A nanobody against the rhamnose regulator RhaS

The binder covers a largely helical surface of RhaS, the L-rhamnose operon regulatory protein from Eubacteriales, where hydrophobic patches lie among charged side chains and short loops.

Target sequence: MYAQQMILLNLELFLLTLRREREEKADDSKRFELTEETAHLKSSRLIQVVHYMQEHVQEQIDMNTLCDVFYMSRSTLQHLFHKEFGCGPMGYFSRMKIRRAREMMREENCNITEIAARLSYGSVQYFSRQFKKEMGMSPMEYLSSVKGITQALR

Starting nanobody: QVKLEESGGGSVQAGGSLRLSCAASGHNYLPLFMGWFRQVPGKEREGVARINTIIDRPWYADSVRDRFTISQDNAKNTVYLQMNSLKLEDTAIYYCTLLAIPLGGDPSAIDVWGQGTQVTVSS

This is the structural model for those sequences.
């Protein structure tokens, strides 16, 4: 009881301290381990792009769309994603779609054809190739492992 | 409201192993990074490990790189920290952290912290 109360109090004080120091020292923070590594992300244009990607994860988005919506050059957008995530914007979006597909397979009663359609893949064959590229196994194999063969064949 | 539910702490002898778990509850969030910080009382908090939940890429502090492994089940927004070959200096309070984007609102990110879990390594 007392140790947990002390932990919570210390955490709250720590977070308030980090927030205040950030506000007072706009660009000159030395020891914000929690916030230094991620602080620049919270209000960045990159977060706006990722938010947009998630809101539109079930749609087809290409590089031109992102550049037009955010008034950014291809090179700038590529640079930001590589710097912060280690991959390009279209690769990041593709992984978001595959993550969504895995959620559907685990938590919903969807077959492979339904998933490909809902995520706006042009065909089940294309979806399967992208899924295998990112996961190392086919969607059928993955769905069978989490639900069973009957669900996958449906 | 996002909450972090932590488990797996405790006491172990040096050389032993522990596994920490952290589950993010709630809906309508995109988790970007999940991981752990640790704090020895009287010292500054330090990052231990984190994972980019979208690209499944881990990061480790140098002090733990070959001994600790972070992994995820992102369909359940849960991360795991396998701590092997534990040393006395690993004794600390371990805090799960989450950087996430709330959906359906402002295009911004939020930090969420767990309550902390004690890990004690004895000789």
């Amino acid at each position: 009881m007392y140790a947990q109360q002390m932990i919570l109090l210390n955490l709250e004080l720590f977070l308030l301290t980090l927030r205040r120091e950030r506000e007072e020292k706009a660009d000159d923070s030395k020891r914000f381990e929690l916030t230094e590594e991620t602080a620049h992300l919270k209000s960045s244009r990159l977060i706006q792009v990722v938010h947009y990607m998630q809101e539109h994860v079930q749609e087809q988005i290409d590089m031109n769309t992102l550049c037009d919506v955010f008034y950014m050059s291809r090179s700038t957008l590529q640079h930001l994603f590589h710097k912060e995530f280690g991959c390009g914007p279209m690769g990041y979006f593709s992984r978001m779609k595959i993550r969504r597909a895995r959620e559907m397979m685990r938590e919903e009663n969807c077959n492979i054809t339904e998933i490909a359609a809902r995520l706006s893949y042009g065909s089940v064959q294309y979806f399967s190739r992208q899924f295998k590229k990112e996961m190392g196994m086919s969607p059928m194999e993955y769905l069978s492992s989490v639900k069973g063969i009957t669900q996958a064949l449906r | 409201q996002v909450k972090l539910e932590e488990s797996g702490g405790g006491s172990v002898q040096a050389g032993g192993s522990l596994r920490l778990s952290c589950a993010a509850s709630g809906h309508n969030y995109l988790p970007l990074f999940m991981g752990w910080f640790r704090q020895v009382p009287g010292k500054e908090r330090e990052g231990v490990a984190r994972i980019n939940t979208i690209i499944d890429r881990p990061w480790y502090a140098d002090s733990v790189r070959d001994r600790f492994t972070i992994s995820q089940d992102n369909a359940k927004n849960t991360v795991y920290l396998q701590m092997n070959s534990l040393k006395l200096e690993d004794t600390a309070i371990y805090y799960c952290t989450l950087l996430a984007i709330p959906l359906g609102g402002d295009p911004s990110a939020i930090d969420v912290w767990g309550q902390g879990t004690q890990v004690t390594v004895s000789s």

All structures and binding outcomes here are computed, not measured. Numbering runs sequentially along each chain, not by an antibody scheme. Mutations are always in the binder, and each variant is compared with the parent, the best design so far.

What does L99I/A109P do in CDR3?

Prediction: Affinity falls sharply in the model. Binder L99 packs against target T38, whereas isoleucine only grazes it. Proline finds target T38, L41 and I47 but loses alanine's backbone hydrogen bond with target K42, plausibly because it has no amide hydrogen. The binder shifts, and its I55 loses contact with target Y92.

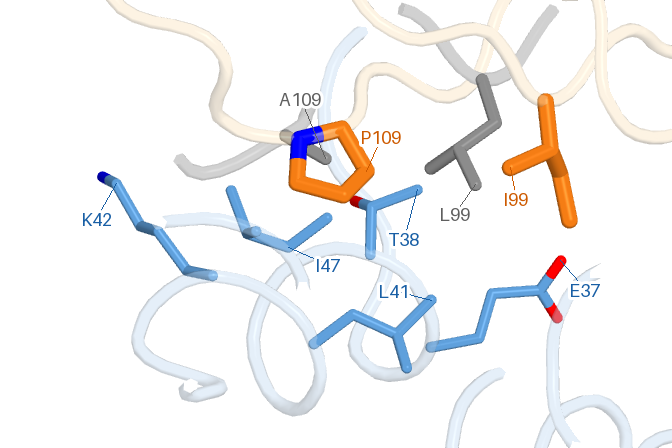
L99I/A109P beside target T38, L41, K42 and I47, with old side chains gray, new ones orange and target residues blue. Each close-up shows one of several predicted models, with close polar atoms joined by dashes; only those that persist from model to model count as bonds in the text.

How does I101T/S108G, also in CDR3, fare?

Prediction: Predicted affinity decreases greatly. Binder I101 lies against target I47, V50 and H51, but the smaller, polar threonine keeps only H51. Position 108 makes little contact either way. The binder moves and loses its backbone bond to target K42; poorer hydrophobic coverage and a looser loop may both contribute.

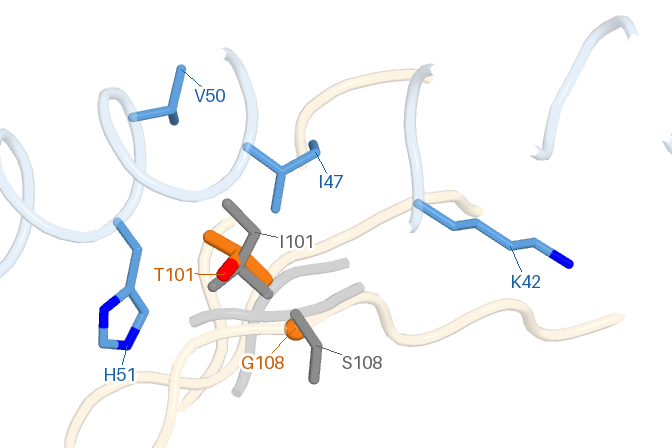
I101T/S108G with target K42, I47, V50 and H51.

What follows from L32R/L99F/G104A?

Prediction: The predicted effect is strongly negative, and no reliable pose emerges. In the parent, L32 of CDR1 skims target I47, V50 and Y92, L99 meets target T38, and the G104 backbone bonds to target E55. Charge beside that hydrophobic patch could be costly, but the mutations cannot be separated.

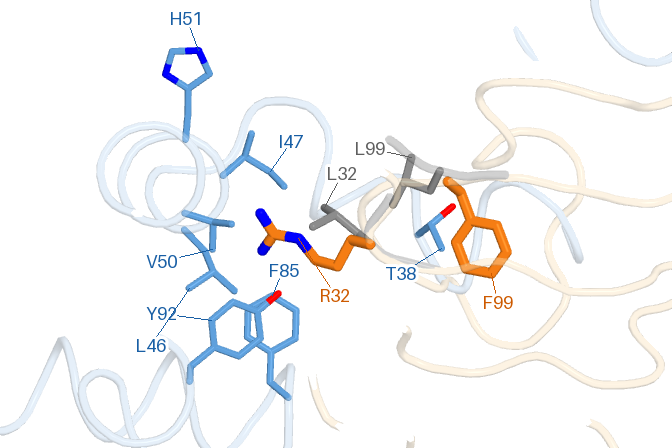
L32R/L99F laid onto the parent's pose, near target T38, I47, V50 and Y92.

And P31I/I55Q, spanning CDR1 and CDR2?

Prediction: This variant underperforms in silico. Isoleucine loses proline's packing on target R99. Glutamine still lies against target C87, Y92 and R95 and hydrogen-bonds to R95, though it may suit this partly hydrophobic site less well than isoleucine.

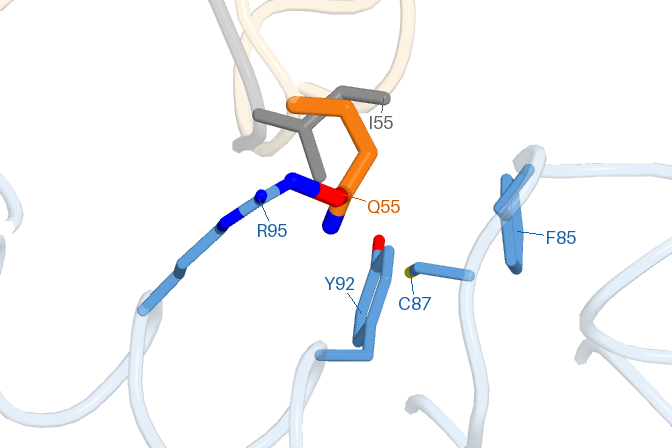
I55Q among target C87, Y92 and R95.

What happens with I55F/L99P?

Prediction: It comes out far behind in the prediction, without a dependable pose. Both replaced residues pack in the parent, I55 on target C87, Y92 and R95, and L99 on target T38. An aromatic ring might crowd the first site, and proline might distort CDR3.

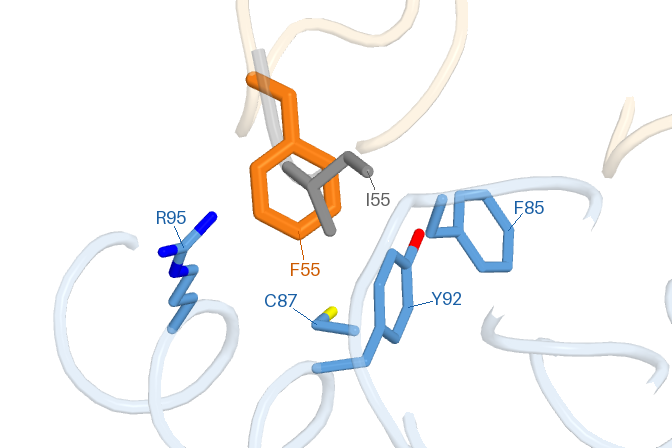
I55F beside target C87, Y92 and R95.

How does CDR3 respond to D106P/P107V/D111E?

Prediction: Predicted affinity increases, and this variant becomes the parent. Position 106 goes from marginal contact to none that persists. Valine keeps proline's packing on target Q48 and H51 and adds I47. The longer acid at 111 trades a salt bridge with target K42 for packing on E33 and L34 and a hydrogen bond to the T35 backbone. In the shifted pose, binder A109 also reaches target I47, so the gain may be shared.

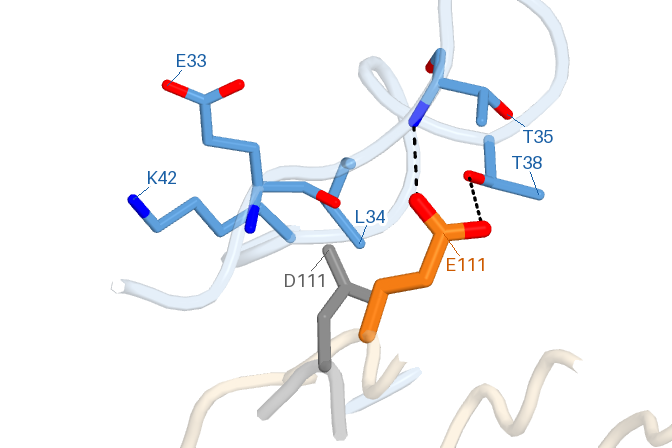
D111E with target E33, L34, T35 and K42.

What comes of L32N/F33Y/I54L in CDR1 and CDR2?

Prediction: Predicted affinity falls steeply despite new contacts. Asparagine hydrogen-bonds to target Y92, tyrosine leaves target F85 for L41 and E84, and leucine adds target M96 and R99 to Y92 and R95. However, the binder shifts, and its A109 loses both target I47 and the K42 backbone bond, which may outweigh the additions.

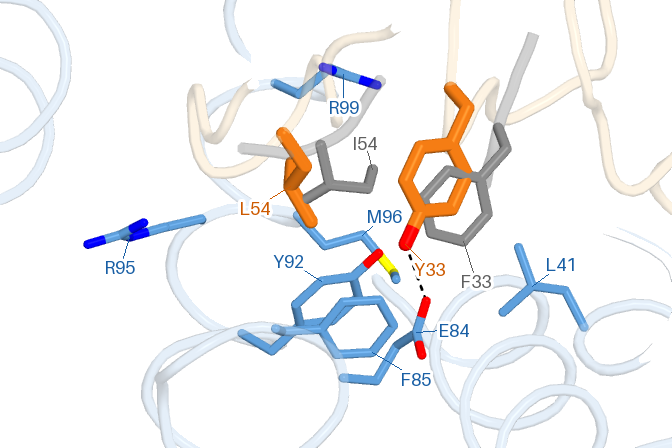
F33Y/I54L near target L41, E84, F85, Y92 and M96.

Where does N52L/L103V land?

Prediction: It comes out behind in the prediction. Leucine turns a glancing CDR2 contact with target F85 into packing, while the shorter valine in CDR3 largely lets go of target Q54. As the binder moves, its F33 loses target F85 and its R50 loses a salt bridge to target E37.

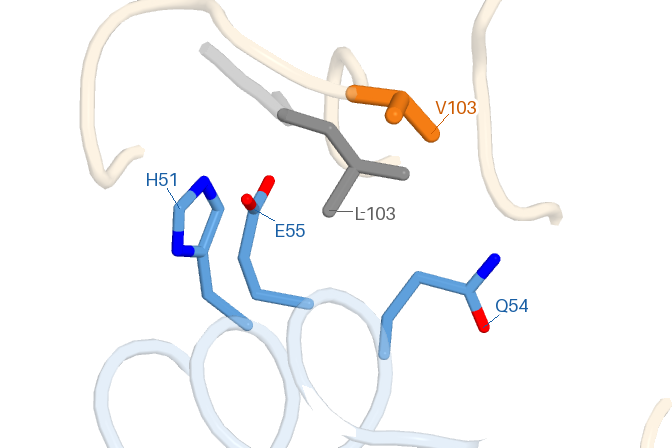
L103V beside target H51, Q54 and E55.

What is the effect of R50K/I54L/V107G?

Prediction: Predicted affinity decreases markedly, and the model cannot place the binder with confidence. The parent uses R50 to pair with target E37, I54 to cover target Y92 and R95, and V107 to cover target I47, Q48 and H51. Glycine removes that last side chain altogether, one possible cause.

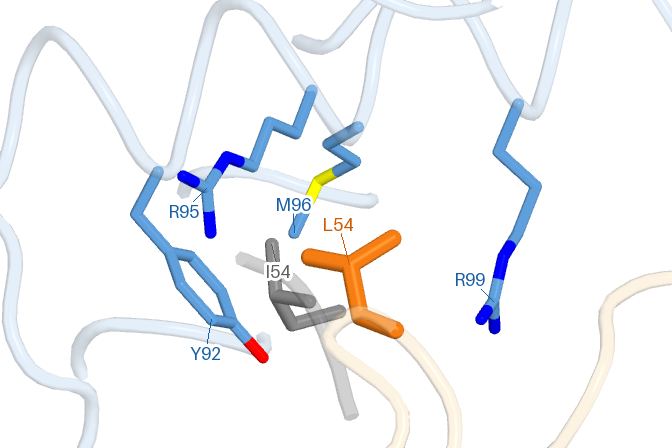
I54L with target Y92, R95, M96 and R99.

What about T53V/S108E, in CDR2 and CDR3?

Prediction: Predicted affinity rises, and both mutations are carried forward. Valine brushes target R99, where threonine has no lasting contact. Glutamate packs along target K42, replacing serine's hydrogen bond to that residue's backbone. The opposite charges may help, although no salt bridge appears. Binder P31 loosens from target R99, and the contacts do not clearly explain the gain.

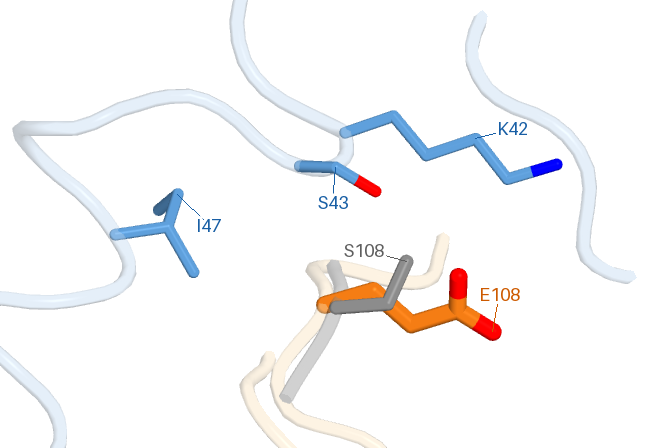
S108E beside target K42, S43 and I47.

How does L32M/L99W compare?

Prediction: It underperforms the parent in silico. Methionine packs on target I47, V50 and F85, where leucine makes only light contacts, and tryptophan extends from target T38 to L34, L41 and I47. The pose changes, suggesting that the bulk displaces the binder more than it improves the fit.

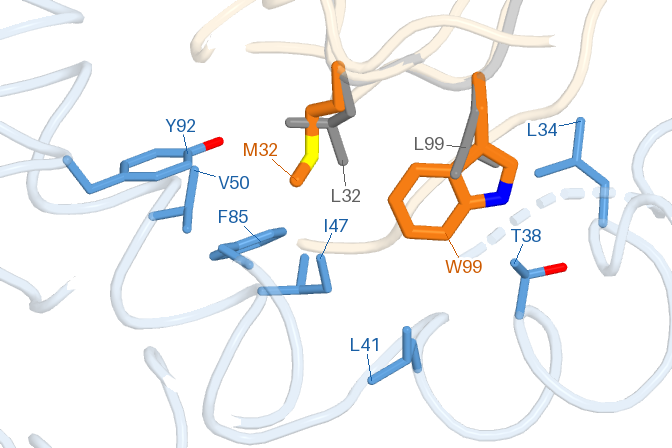
L32M/L99W near target L34, T38, I47 and F85, with the old binder laid onto the new pose.

What does P31D/I110L change?

Prediction: The predicted effect is negative. Proline only skims target R99, and aspartate finds no stable partner. Leucine at 110 in CDR3 loses isoleucine's packing on target F32, so side-chain shape may matter there.

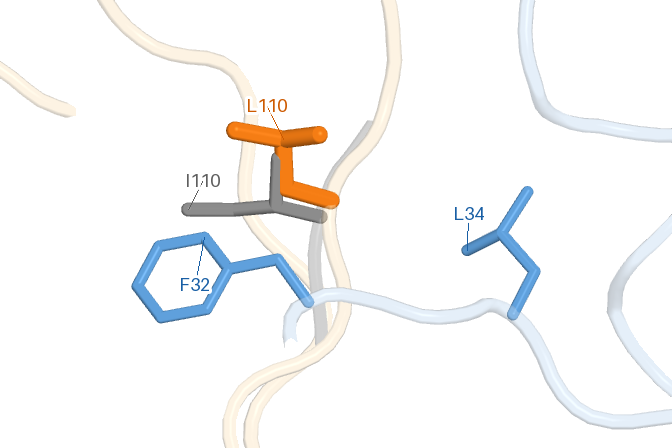
I110L with target F32 and L34.

How does the interface take L32F/A109F?

Prediction: The variant falls far behind in the prediction, with no credible pose. Binder L32 lies at the edge of target I47, V50 and Y92, while A109 sits against target I47 and bonds to the K42 backbone. There may be too little room for one or both rings.

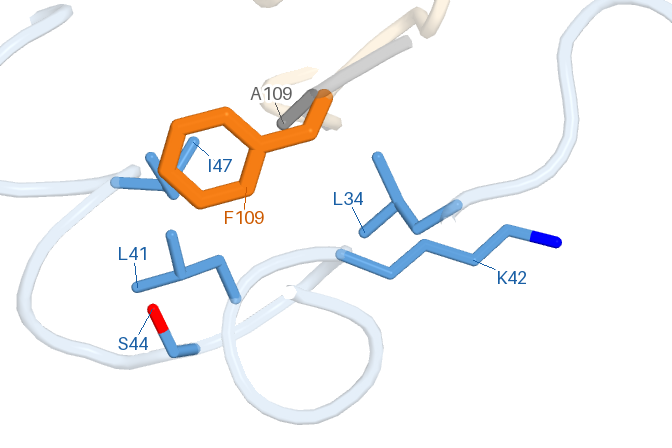
A109F laid onto the parent's pose, near target L41, K42 and I47.

What results from E108S/A109P?

Prediction: Predicted affinity drops heavily. Serine gives up glutamate's packing on target K42. Proline touches K42 in a shifted pose but loses the backbone bond and target I47. Both variants with proline here lack that bond, which supports a role for it.

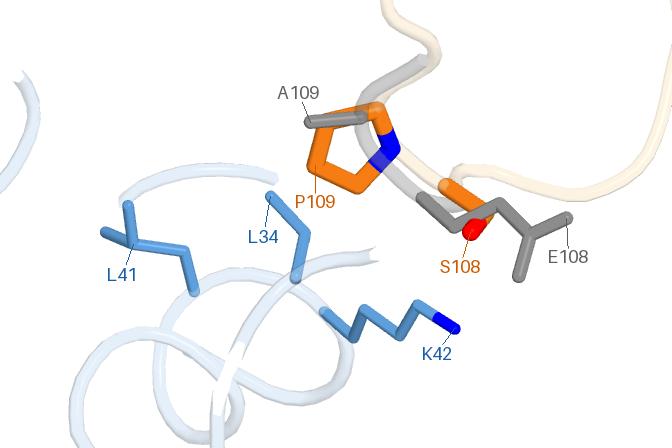
E108S/A109P near target L34, L41 and K42, with the old binder laid onto the new pose.

And R57W/E108R?

Prediction: Predicted affinity is essentially unchanged, so the parent stays. Tryptophan in CDR2 loses arginine's hydrogen bonds to the backbone of target F85 and G86, and arginine at 108 only grazes target K42. After a shift, binder N52 bonds to target F85, I55 reaches target G86 and P31 regains target R99, perhaps compensating.

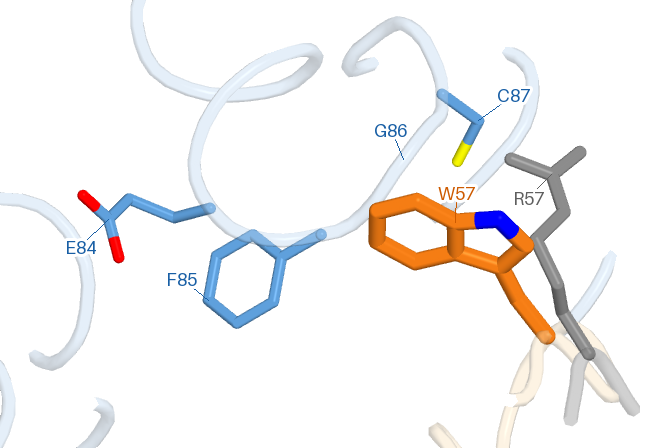
R57W beside target E84, F85, G86 and C87.

How does L32G/R50K/I55V turn out?

Prediction: The predicted effect is severely negative, leaving no trustworthy pose. Binder L32 and R50 contact the target only lightly in this parent, whereas I55 packs on target C87, Y92 and R95. Valine may underfill that site and glycine may loosen CDR1, but neither is tested alone.

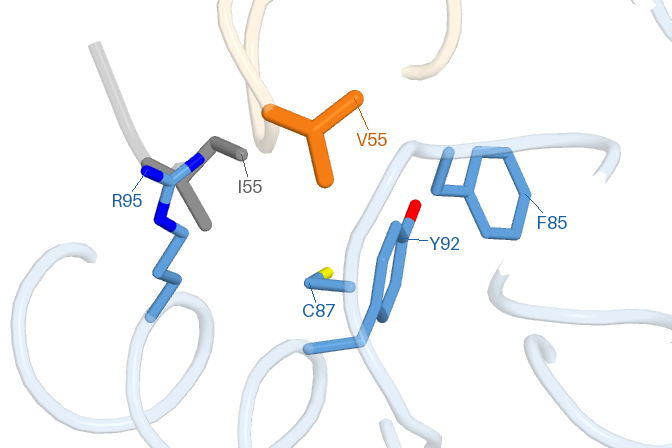
I55V among target C87, Y92 and R95.

The best design overall carries T53V/D106P/P107V/S108E/D111E. It comes out far ahead of the start in the prediction, with a confidently modelled interface.

Final nanobody: QVKLEESGGGSVQAGGSLRLSCAASGHNYLPLFMGWFRQVPGKEREGVARINVIIDRPWYADSVRDRFTISQDNAKNTVYLQMNSLKLEDTAIYYCTLLAIPLGGPVEAIEVWGQGTQVTVSS

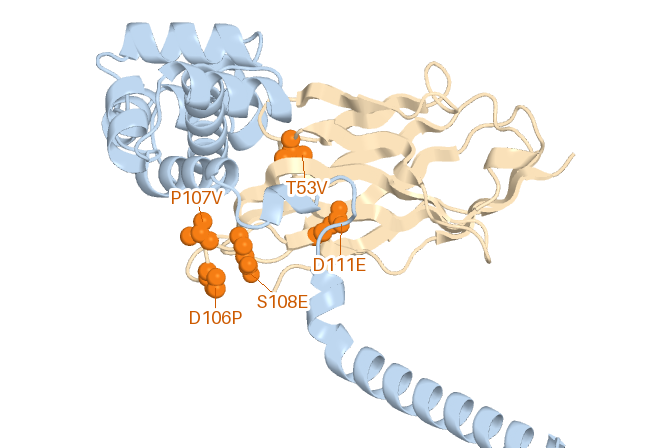
The final complex, with the target pale blue, the binder pale orange and side chains that differ from the start as orange spheres.

What does this target want from a binder?

The predictions favor aliphatic side chains on two patches: binder I101 and V107 over target I47 and H51, and binder I54 and I55 against target Y92 and R95. Around these, binder F33 meets target F85, L99 meets target T38, L103 meets target Q54 and I110 meets target F32. They also favor a small residue at binder 109 that keeps the backbone bond with target K42, and a glutamate at 111 that reaches the target's E33 to T35 loop. Binder positions 57 and 108 appear more tolerant, at least when changed together.

The predictions disfavor proline or a bulky ring at binder 109, smaller side chains at 101, 103 or 107, and every replacement tried at 32, 55 and 99. Because each variant combines mutations, these single-position lessons remain inferences. Extra contacts alone do not ensure higher predicted affinity, especially when they move the binder off its existing anchors.